Client: The target is methylated-DNA--protein-cysteine methyltransferase, at a site where greasy side chains lie among charged ones. How can a binder cover the former without stripping water from the latter and leaving them unpaired?

The target sequence is: MKNIIPGYFYIFDTPFGLLKIEELNNEIIKIELNKPTSNRTFKLTKLLEESFKEIDEFLKGKRKKFTFKINPIGTEFQKSVWKALLNIPYGEVKTYKDIAIAIGNPKACRAVGLANNKNPIPIVIPCHRVIGSNGKLTGYAYGLSIKSHLLNLEKGAK

The starting minibinder, of 64 residues, is: MVEEAKRRIEAIAETIRDLIIMLHTEGRNDPELRAFLRGEIKELNKIHAKLFDLKDELEEMERQ

Computed backbone of the complex, before any changes:
């Protein structure tokens, strides 16, 4: 017997691989690369189609902001980190320490890094905009080449 | 009868889902094939959506 849970998902082709987008209650809750299965219902909904259109435009350098609603599911600490990531403007970067200070816990750099890596909605919640204090690219769930690509894409805009 | 019809619709929908995922996967390494498969995937999505419409109609009939 299949264990089907509420919500929908669909997959989309990107230069980086197959992008899975999941929704629940008319909000985007998860984006994953190269994991094309889910316990949710497979269906190309209007929300999933429109959210991917915006993500595709972003990946092509034609969009800087997203209009669809998101609901990243996690602990209160994780959500505070992800909320702080959303405040990093397009084309800018912050360090893990900057984020730890922004959430009121300046000694939590390692925990911030872990929460950043656990970001359920990458690209939209801009975890790629967080770098090490020495300016070095460190840690990204989908590899440093994708992180570098996203950062270079954003550098082309002022 | 309605329950059996719903199970058959779900089975077909799962087959179409697996096919759509397969076509996305096969088209990744060949730009010309990818362009061709985009149209085929679009048609499969339409069929898949109609299966959900049919399932919803059967469920509504059960309530009446």
């Amino acid at each position: 017997m299949k264990n089907i849970i509420p919500g929908y998902f669909y997959i989309f082709d990107t230069p980086f691989g197959l992008l899975k987008i999941e929704e629940l209650n008319n909000e985007i809750i998860k984006i994953e690369l190269n994991k094309p299965t889910s316990n949710r219902t497979f269906k190309l909904t209007k929300l999933l189609e429109e959210s991917f259109k915006e993500i595709d435009e972003f990946l092509k350098g034609k969009r800087k902001k997203f209009t669809f609603k998101i609901n990243p599911i996690g602990t209160e600490f994780q959500k505070s980190v992800w909320k702080a990531l959303l405040n990093i403007p397009y084309g800018e970067v912050k360090t893990y320490k900057d984020i730890a200070i922004a959430i009121g816990n300046p000694k939590a750099c390692r925990a911030v890094g872990l929460a950043n890596n656990k970001n359920p909605i990458p690209i939209v919640i801009p975890c790629h905009r967080v770098i090490g204090s020495n300016g070095k690219l460190t840690g990204y769930a989908y590899g440093l080449s994708i992180k570098s690509h996203l950062l270079n894409l954003e550098k082309g805009a002022k | 009868m309605v329950e059996e019809a719903k199970r058959r619709i779900e089975a077909i929908a799962e087959t179409i889902r697996d096919l759509i995922i397969m076509l996305h996967t096969e088209g990744r390494n060949d730009p010309e094939l990818r362009a061709f498969l985009r149209g085929e995937i679009k048609e499969l999505n339409k069929i898949h959506a109609k299966l959900f419409d049919l399932k919803d109609e059967l469920e509504e009939m059960e309530r009446q």

Consultant: We can compare each mutant with the incumbent, the best design so far. All structures and binding changes here are computed predictions, not observations.

Client: What does Arg17→Val do, in the binder's first helix?

Consultant: The starting design has no reliable placement on the target, so its residues have no assignable partners. The mutation is predicted to be deleterious. Valine's placement is just as uncertain, leaving the cause open.

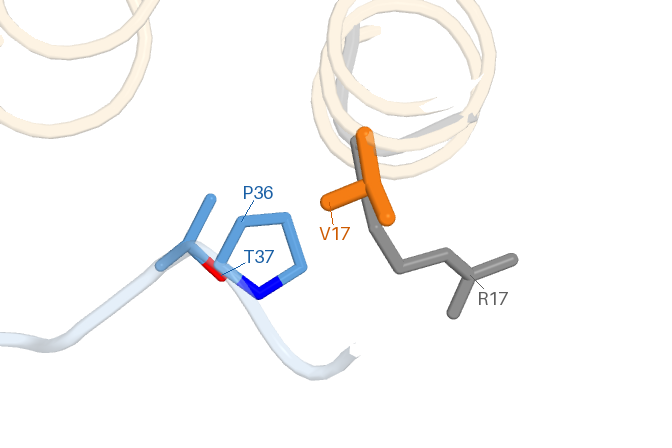
Arg17→Val near target Pro36 and Thr37, with the old binder overlaid on the new pose, the old side chain gray, the new one orange and target residues blue. Here and below, any dashes link polar atoms that lie close in one sampled model; the text follows the consensus of the predictions, so the two can differ.

Client: And Asn45→Phe, in the second helix?

Consultant: It is inferior by the score. An aromatic ring offers more surface to bury, but no dependable complex emerges to explain the loss.

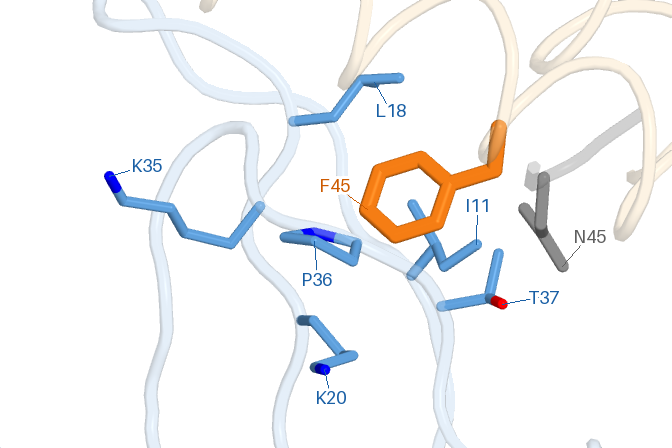
Asn45→Phe with target Ile11, Leu18 and Pro36, the old binder overlaid on the new pose.

Client: What about His48→Asn, a turn further along?

Consultant: That is predicted to be neutral. The binding geometry stays unresolved, and the mutation is not kept.

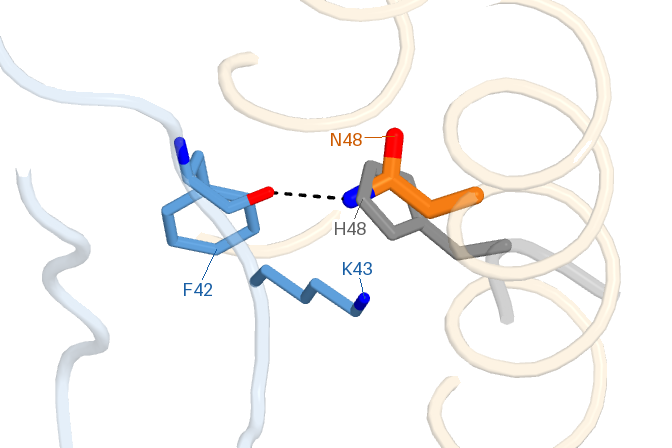
His48→Asn beside target Phe42 and Lys43.

Client: Thr25→Glu adds a negative charge to the first helix. How does it fare?

Consultant: The predicted effect is negative. Without a trustworthy structure, I cannot blame any particular repulsion.

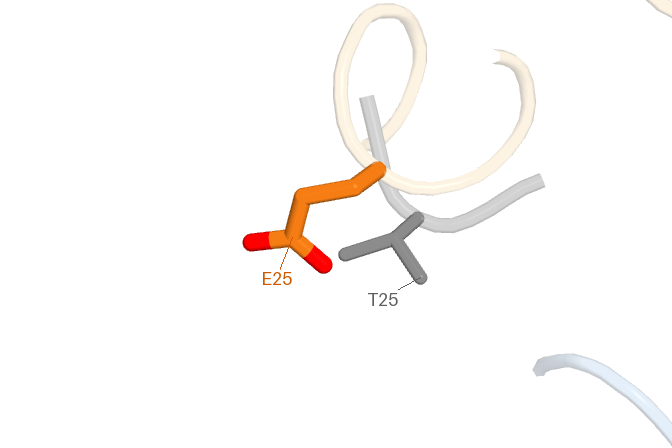
Thr25→Glu, the old binder overlaid on the new pose, with no target residue near enough to draw.

Client: And Arg28→Ser/Asn45→Met, one in each helix?

Consultant: This mutant is less likely to bind, by the model. Its contacts are unknown, and the two effects cannot be separated.

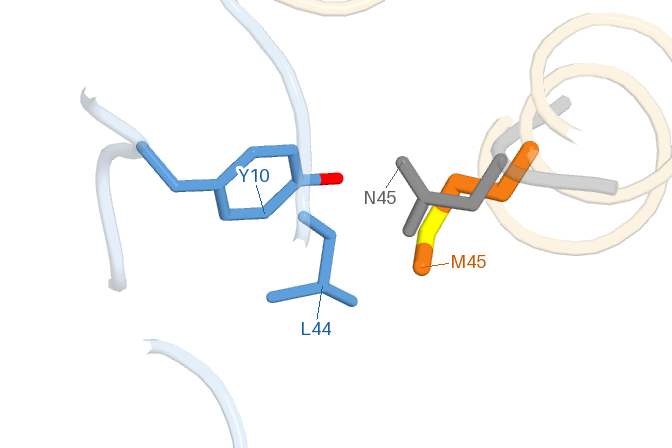
Asn45→Met beside target Tyr10 and Leu44.

Client: What of Asn45→Tyr/Phe52→Arg, both in the second helix?

Consultant: The pair is predicted to be deleterious. One position gains a ring and the other trades its ring for a charge, but no clear interface shows which matters.

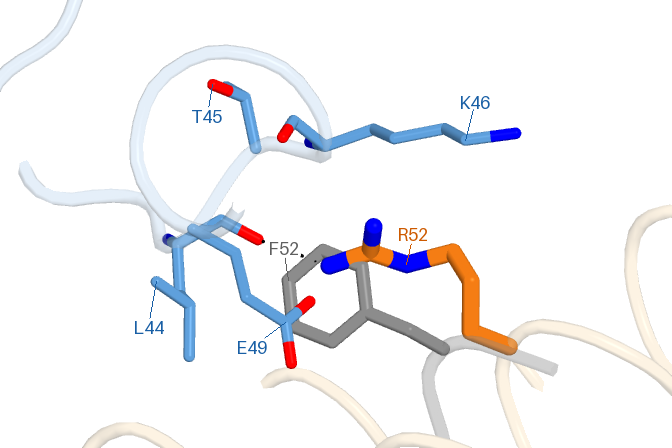
Phe52→Arg with target Leu44, Lys46 and Glu49, the old binder overlaid on the new pose.

Client: Arg34→Gln removes a charge from the second helix. Does that register?

Consultant: It is about level by the score, and is not kept. With the binder's placement still unsettled, this says little about the charge's role.

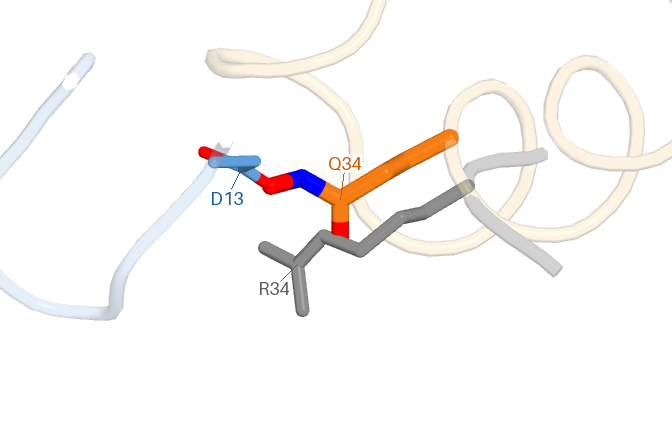
Arg34→Gln beside target Asp13.

Client: Suppose two first-helix arginines become aromatic, as Arg17→Trp/Arg28→Tyr?

Consultant: The predicted effect is negative. Neither ring has an identifiable partner, so the reason is unclear.

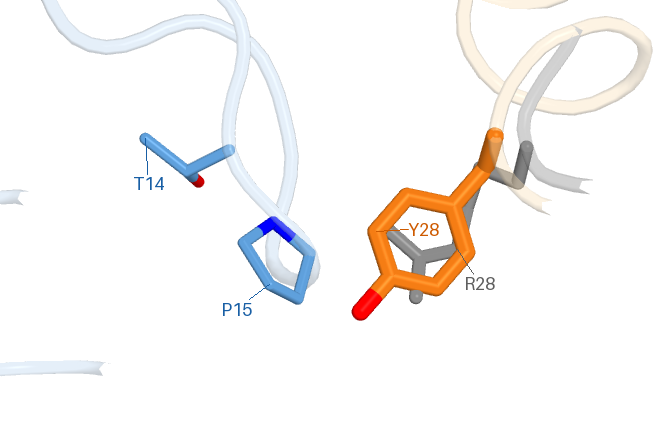
Arg28→Tyr near target Thr14 and Pro15, the old binder overlaid on the new pose.

Client: And His48→Trp?

Consultant: It is inferior by the score, so the starting design remains the incumbent. Since asparagine is tolerated here, bulk may be the trouble, though no contacts confirm that.

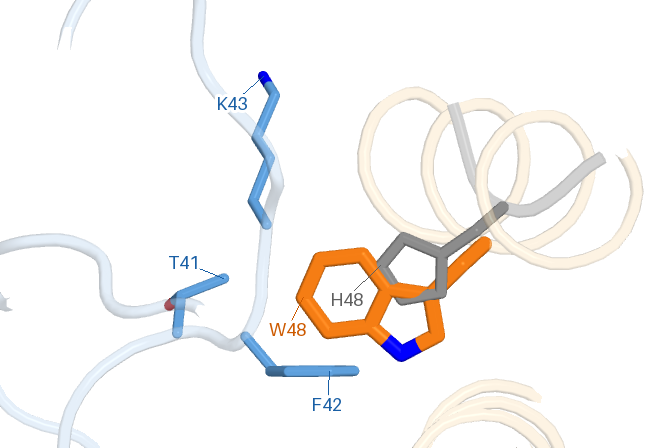
His48→Trp beside target Thr41, Phe42 and Lys43.

Client: What does His24→Leu do, in the first helix?

Consultant: The histidine's partners are likewise unknown. The mutation is predicted to be beneficial, and this mutant becomes the incumbent. The binder now takes a well-defined position, with its Leu24 against target Ile11 and Leu18. Those nonpolar strand residues probably suit leucine better than a polar imidazole, which is costly to remove from water.

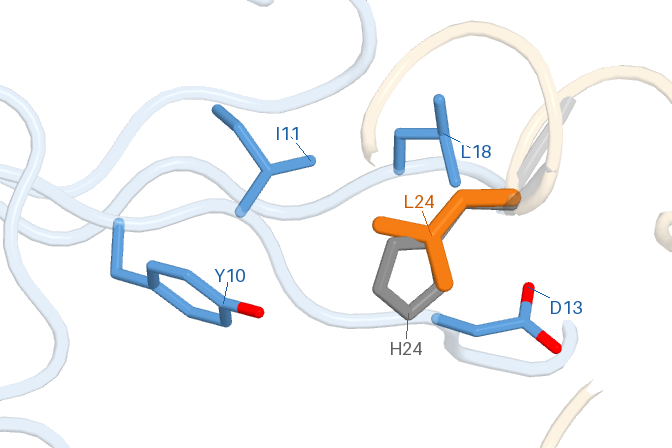
His24→Leu among target Tyr10, Ile11, Asp13 and Leu18.

Client: On that background, how about Thr25→Gln next door?

Consultant: The binder's Thr25 only grazes target Leu18. The mutation is predicted to be neutral and is not kept. Glutamine lies more fully against Leu18, but the cost of partly burying its amide may offset that packing.

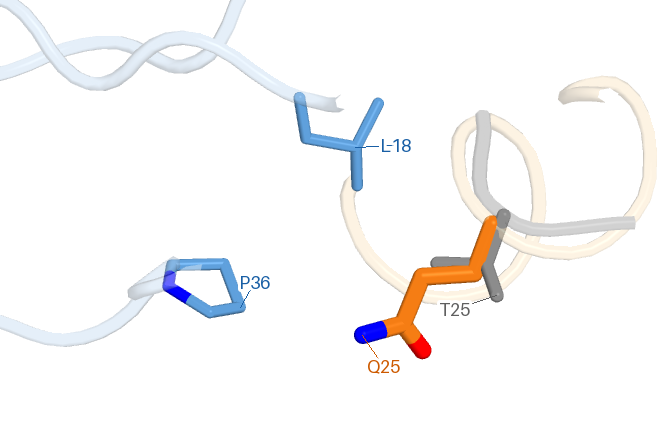
Thr25→Gln beside target Leu18 and Pro36.

Client: And Arg17→Ile?

Consultant: The binder's Arg17 rests on target Phe42, close to the like charge of target Lys2. The predicted effect is strongly negative. The binder loses its defined placement, which suggests that arginine's reach toward the ring outweighs any repulsion. Isoleucine, like valine, is shorter, branches near the backbone and is less suited to a helix.

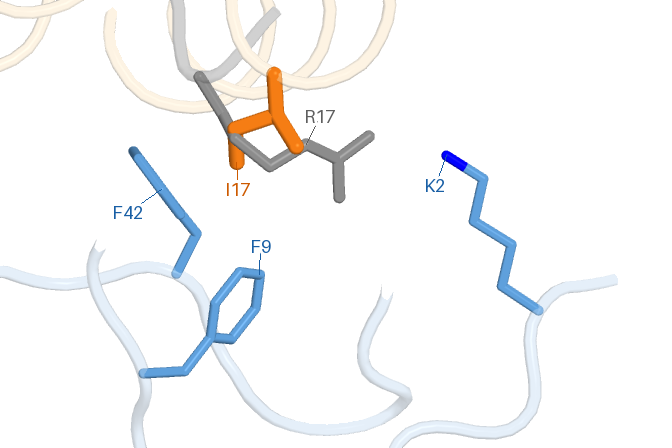
Arg17→Ile with target Lys2, Phe9 and Phe42.

Client: What if it comes as Arg17→Ile/His48→Gln?

Consultant: Both original residues lean on target Phe42, and the binder's His48 also hydrogen-bonds to that residue's backbone. The mutant is far less likely to bind, by the model. No reliable complex remains. Isoleucine alone causes a large loss, so glutamine cannot be judged.

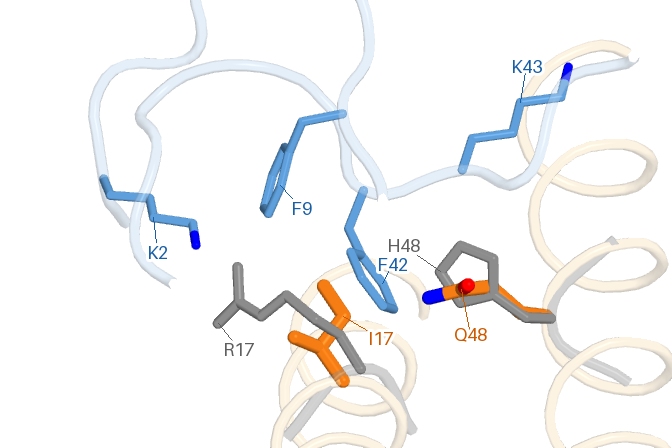
Arg17→Ile/His48→Gln with target Lys2, Phe9, Phe42 and Lys43.

Client: How does Arg28→Met/His48→Thr compare?

Consultant: The binder's Arg28 forms a salt bridge with target Asp13 and lies over Gly17 and Leu18, while its His48 holds target Phe42 as before. The pair is predicted to be deleterious, and the placement becomes uncertain. Methionine cannot form the salt bridge, and threonine may be too short for the hydrogen bond; either could be responsible.

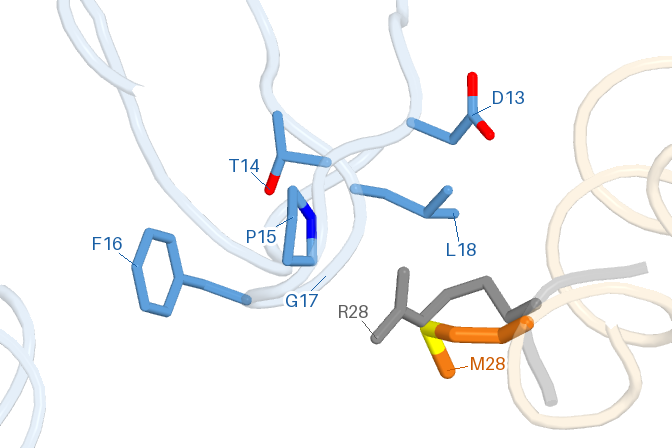
Arg28→Met beside the target stretch from Asp13 to Leu18.

Client: And Arg34→Lys/His48→Asn?

Consultant: The binder's Arg34 also pairs with target Asp13, and its His48 still has both contacts with target Phe42. This mutant is superior by the score and becomes the incumbent. Lysine keeps the salt bridge and asparagine keeps the backbone hydrogen bond. However, position 48 loses its packing on Phe42, and binder Phe52 loses contact with target Lys43, so the contacts do not explain the gain. Neither mutation can take the credit alone, as the earlier neutral His48→Asn belongs to a different background.

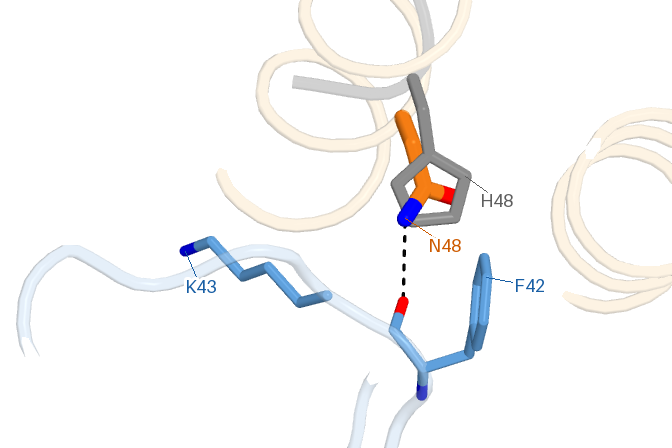
His48→Asn with target Phe42 and Lys43.

Client: What happens with Arg17→Ile/Leu24→Arg?

Consultant: In the incumbent, Arg17 contacts target Phe42 and Leu24 contacts target Ile11. The pair is predicted to be strongly deleterious, and the binder no longer settles convincingly. A charge on the nonpolar patch is plausibly costly, but Arg17→Ile could account for the loss by itself.

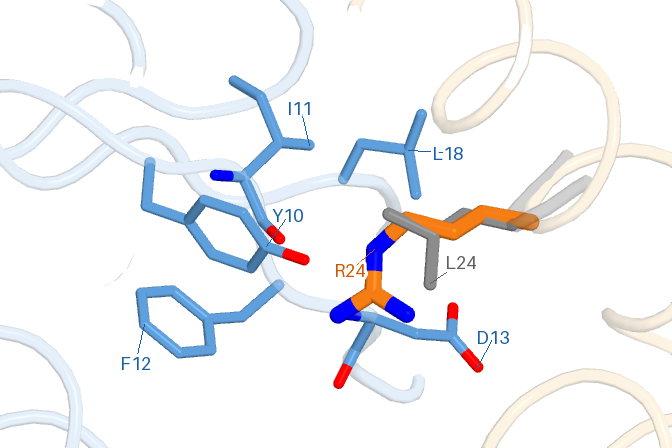
Leu24→Arg near target Ile11, Asp13 and Leu18, the mutant overlaid on the earlier design's pose.

Client: And Phe52→His?

Consultant: The binder's Phe52 sits against target Thr41. The predicted effect is positive, and the mutation is carried forward. Histidine preserves that contact and adds a hydrogen bond to the backbone of target Phe42. A ring with polar nitrogens probably suits this exposed loop backbone better than a plain hydrocarbon ring.

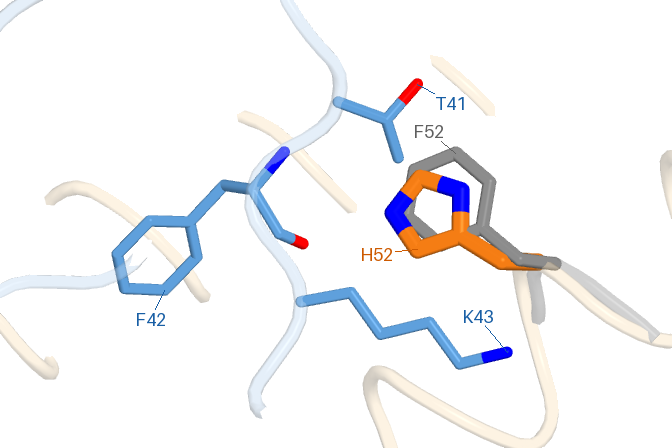
Phe52→His beside target Thr41, Phe42 and Lys43.

Client: What about Asn45→Ala?

Consultant: The binder's Asn45 hydrogen-bonds to target Tyr10 and nestles against both Tyr10 and Leu44. The mutant is more likely to bind, by the model, and becomes the incumbent. Alanine gives up the hydrogen bond but keeps both packing partners. Elsewhere, binder Lys42 gains a salt bridge with target Glu49, and binder Ala49 meets target Lys43. A small, helix-favoring residue may let the helix seat more closely. That would fit the earlier losses with phenylalanine, methionine and tyrosine, though the latter two come with other mutations.

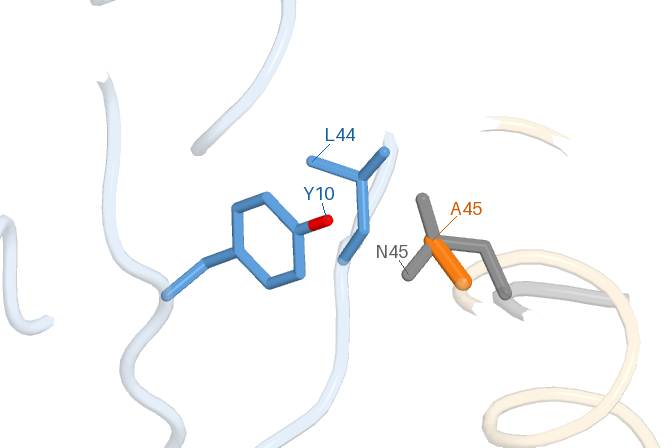
Asn45→Ala beside target Tyr10 and Leu44.

Client: Which design is best overall?

Consultant: This incumbent, carrying His24→Leu/Arg34→Lys/Asn45→Ala/His48→Asn/Phe52→His. It is far superior to the start by the score, and its interface is predicted with confidence.

Its sequence is: MVEEAKRRIEAIAETIRDLIIMLLTEGRNDPELKAFLRGEIKELAKINAKLHDLKDELEEMERQ

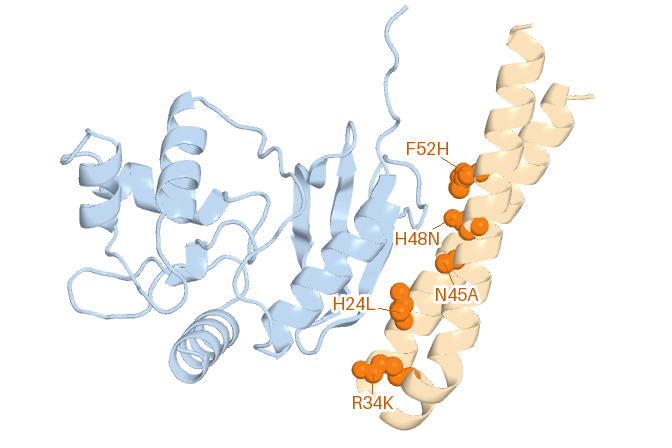
The whole final complex, with the target pale blue, the binder pale orange and side chains that differ from the start as orange spheres.

Client: So what does this target want from a binder?

Consultant: On the first helix, the predictions favor a nonpolar face: Leu24 on target Ile11 and Leu18, Ile21 on target Ile11, Pro36 and Phe42, and Ile20 joining the long Arg17 side chain on Phe42. On the second, they favor small Ala45 against target Tyr10 and Leu44, Ala49 against target Lys43, and polar Asn48 and His52 hydrogen-bonding to the backbone of target Phe42.

Complementary charges surround this modelled core. Binder Arg28 and Lys34 pair with target Asp13, with Arg28 also bonding to the backbone of target Thr14. Binder Lys42 pairs with target Glu49, and binder Asp53 with target Lys43. The roles of binder positions 20, 21, 42, 49 and 53 rest on contacts alone, since no mutant varies them.

The predictions disfavor short, branched residues at binder position 17 and, more tentatively, bulky ones at 45 and 48. Adding a charge at 24 or removing the one at 28 also looks risky, although that evidence comes only from double mutants.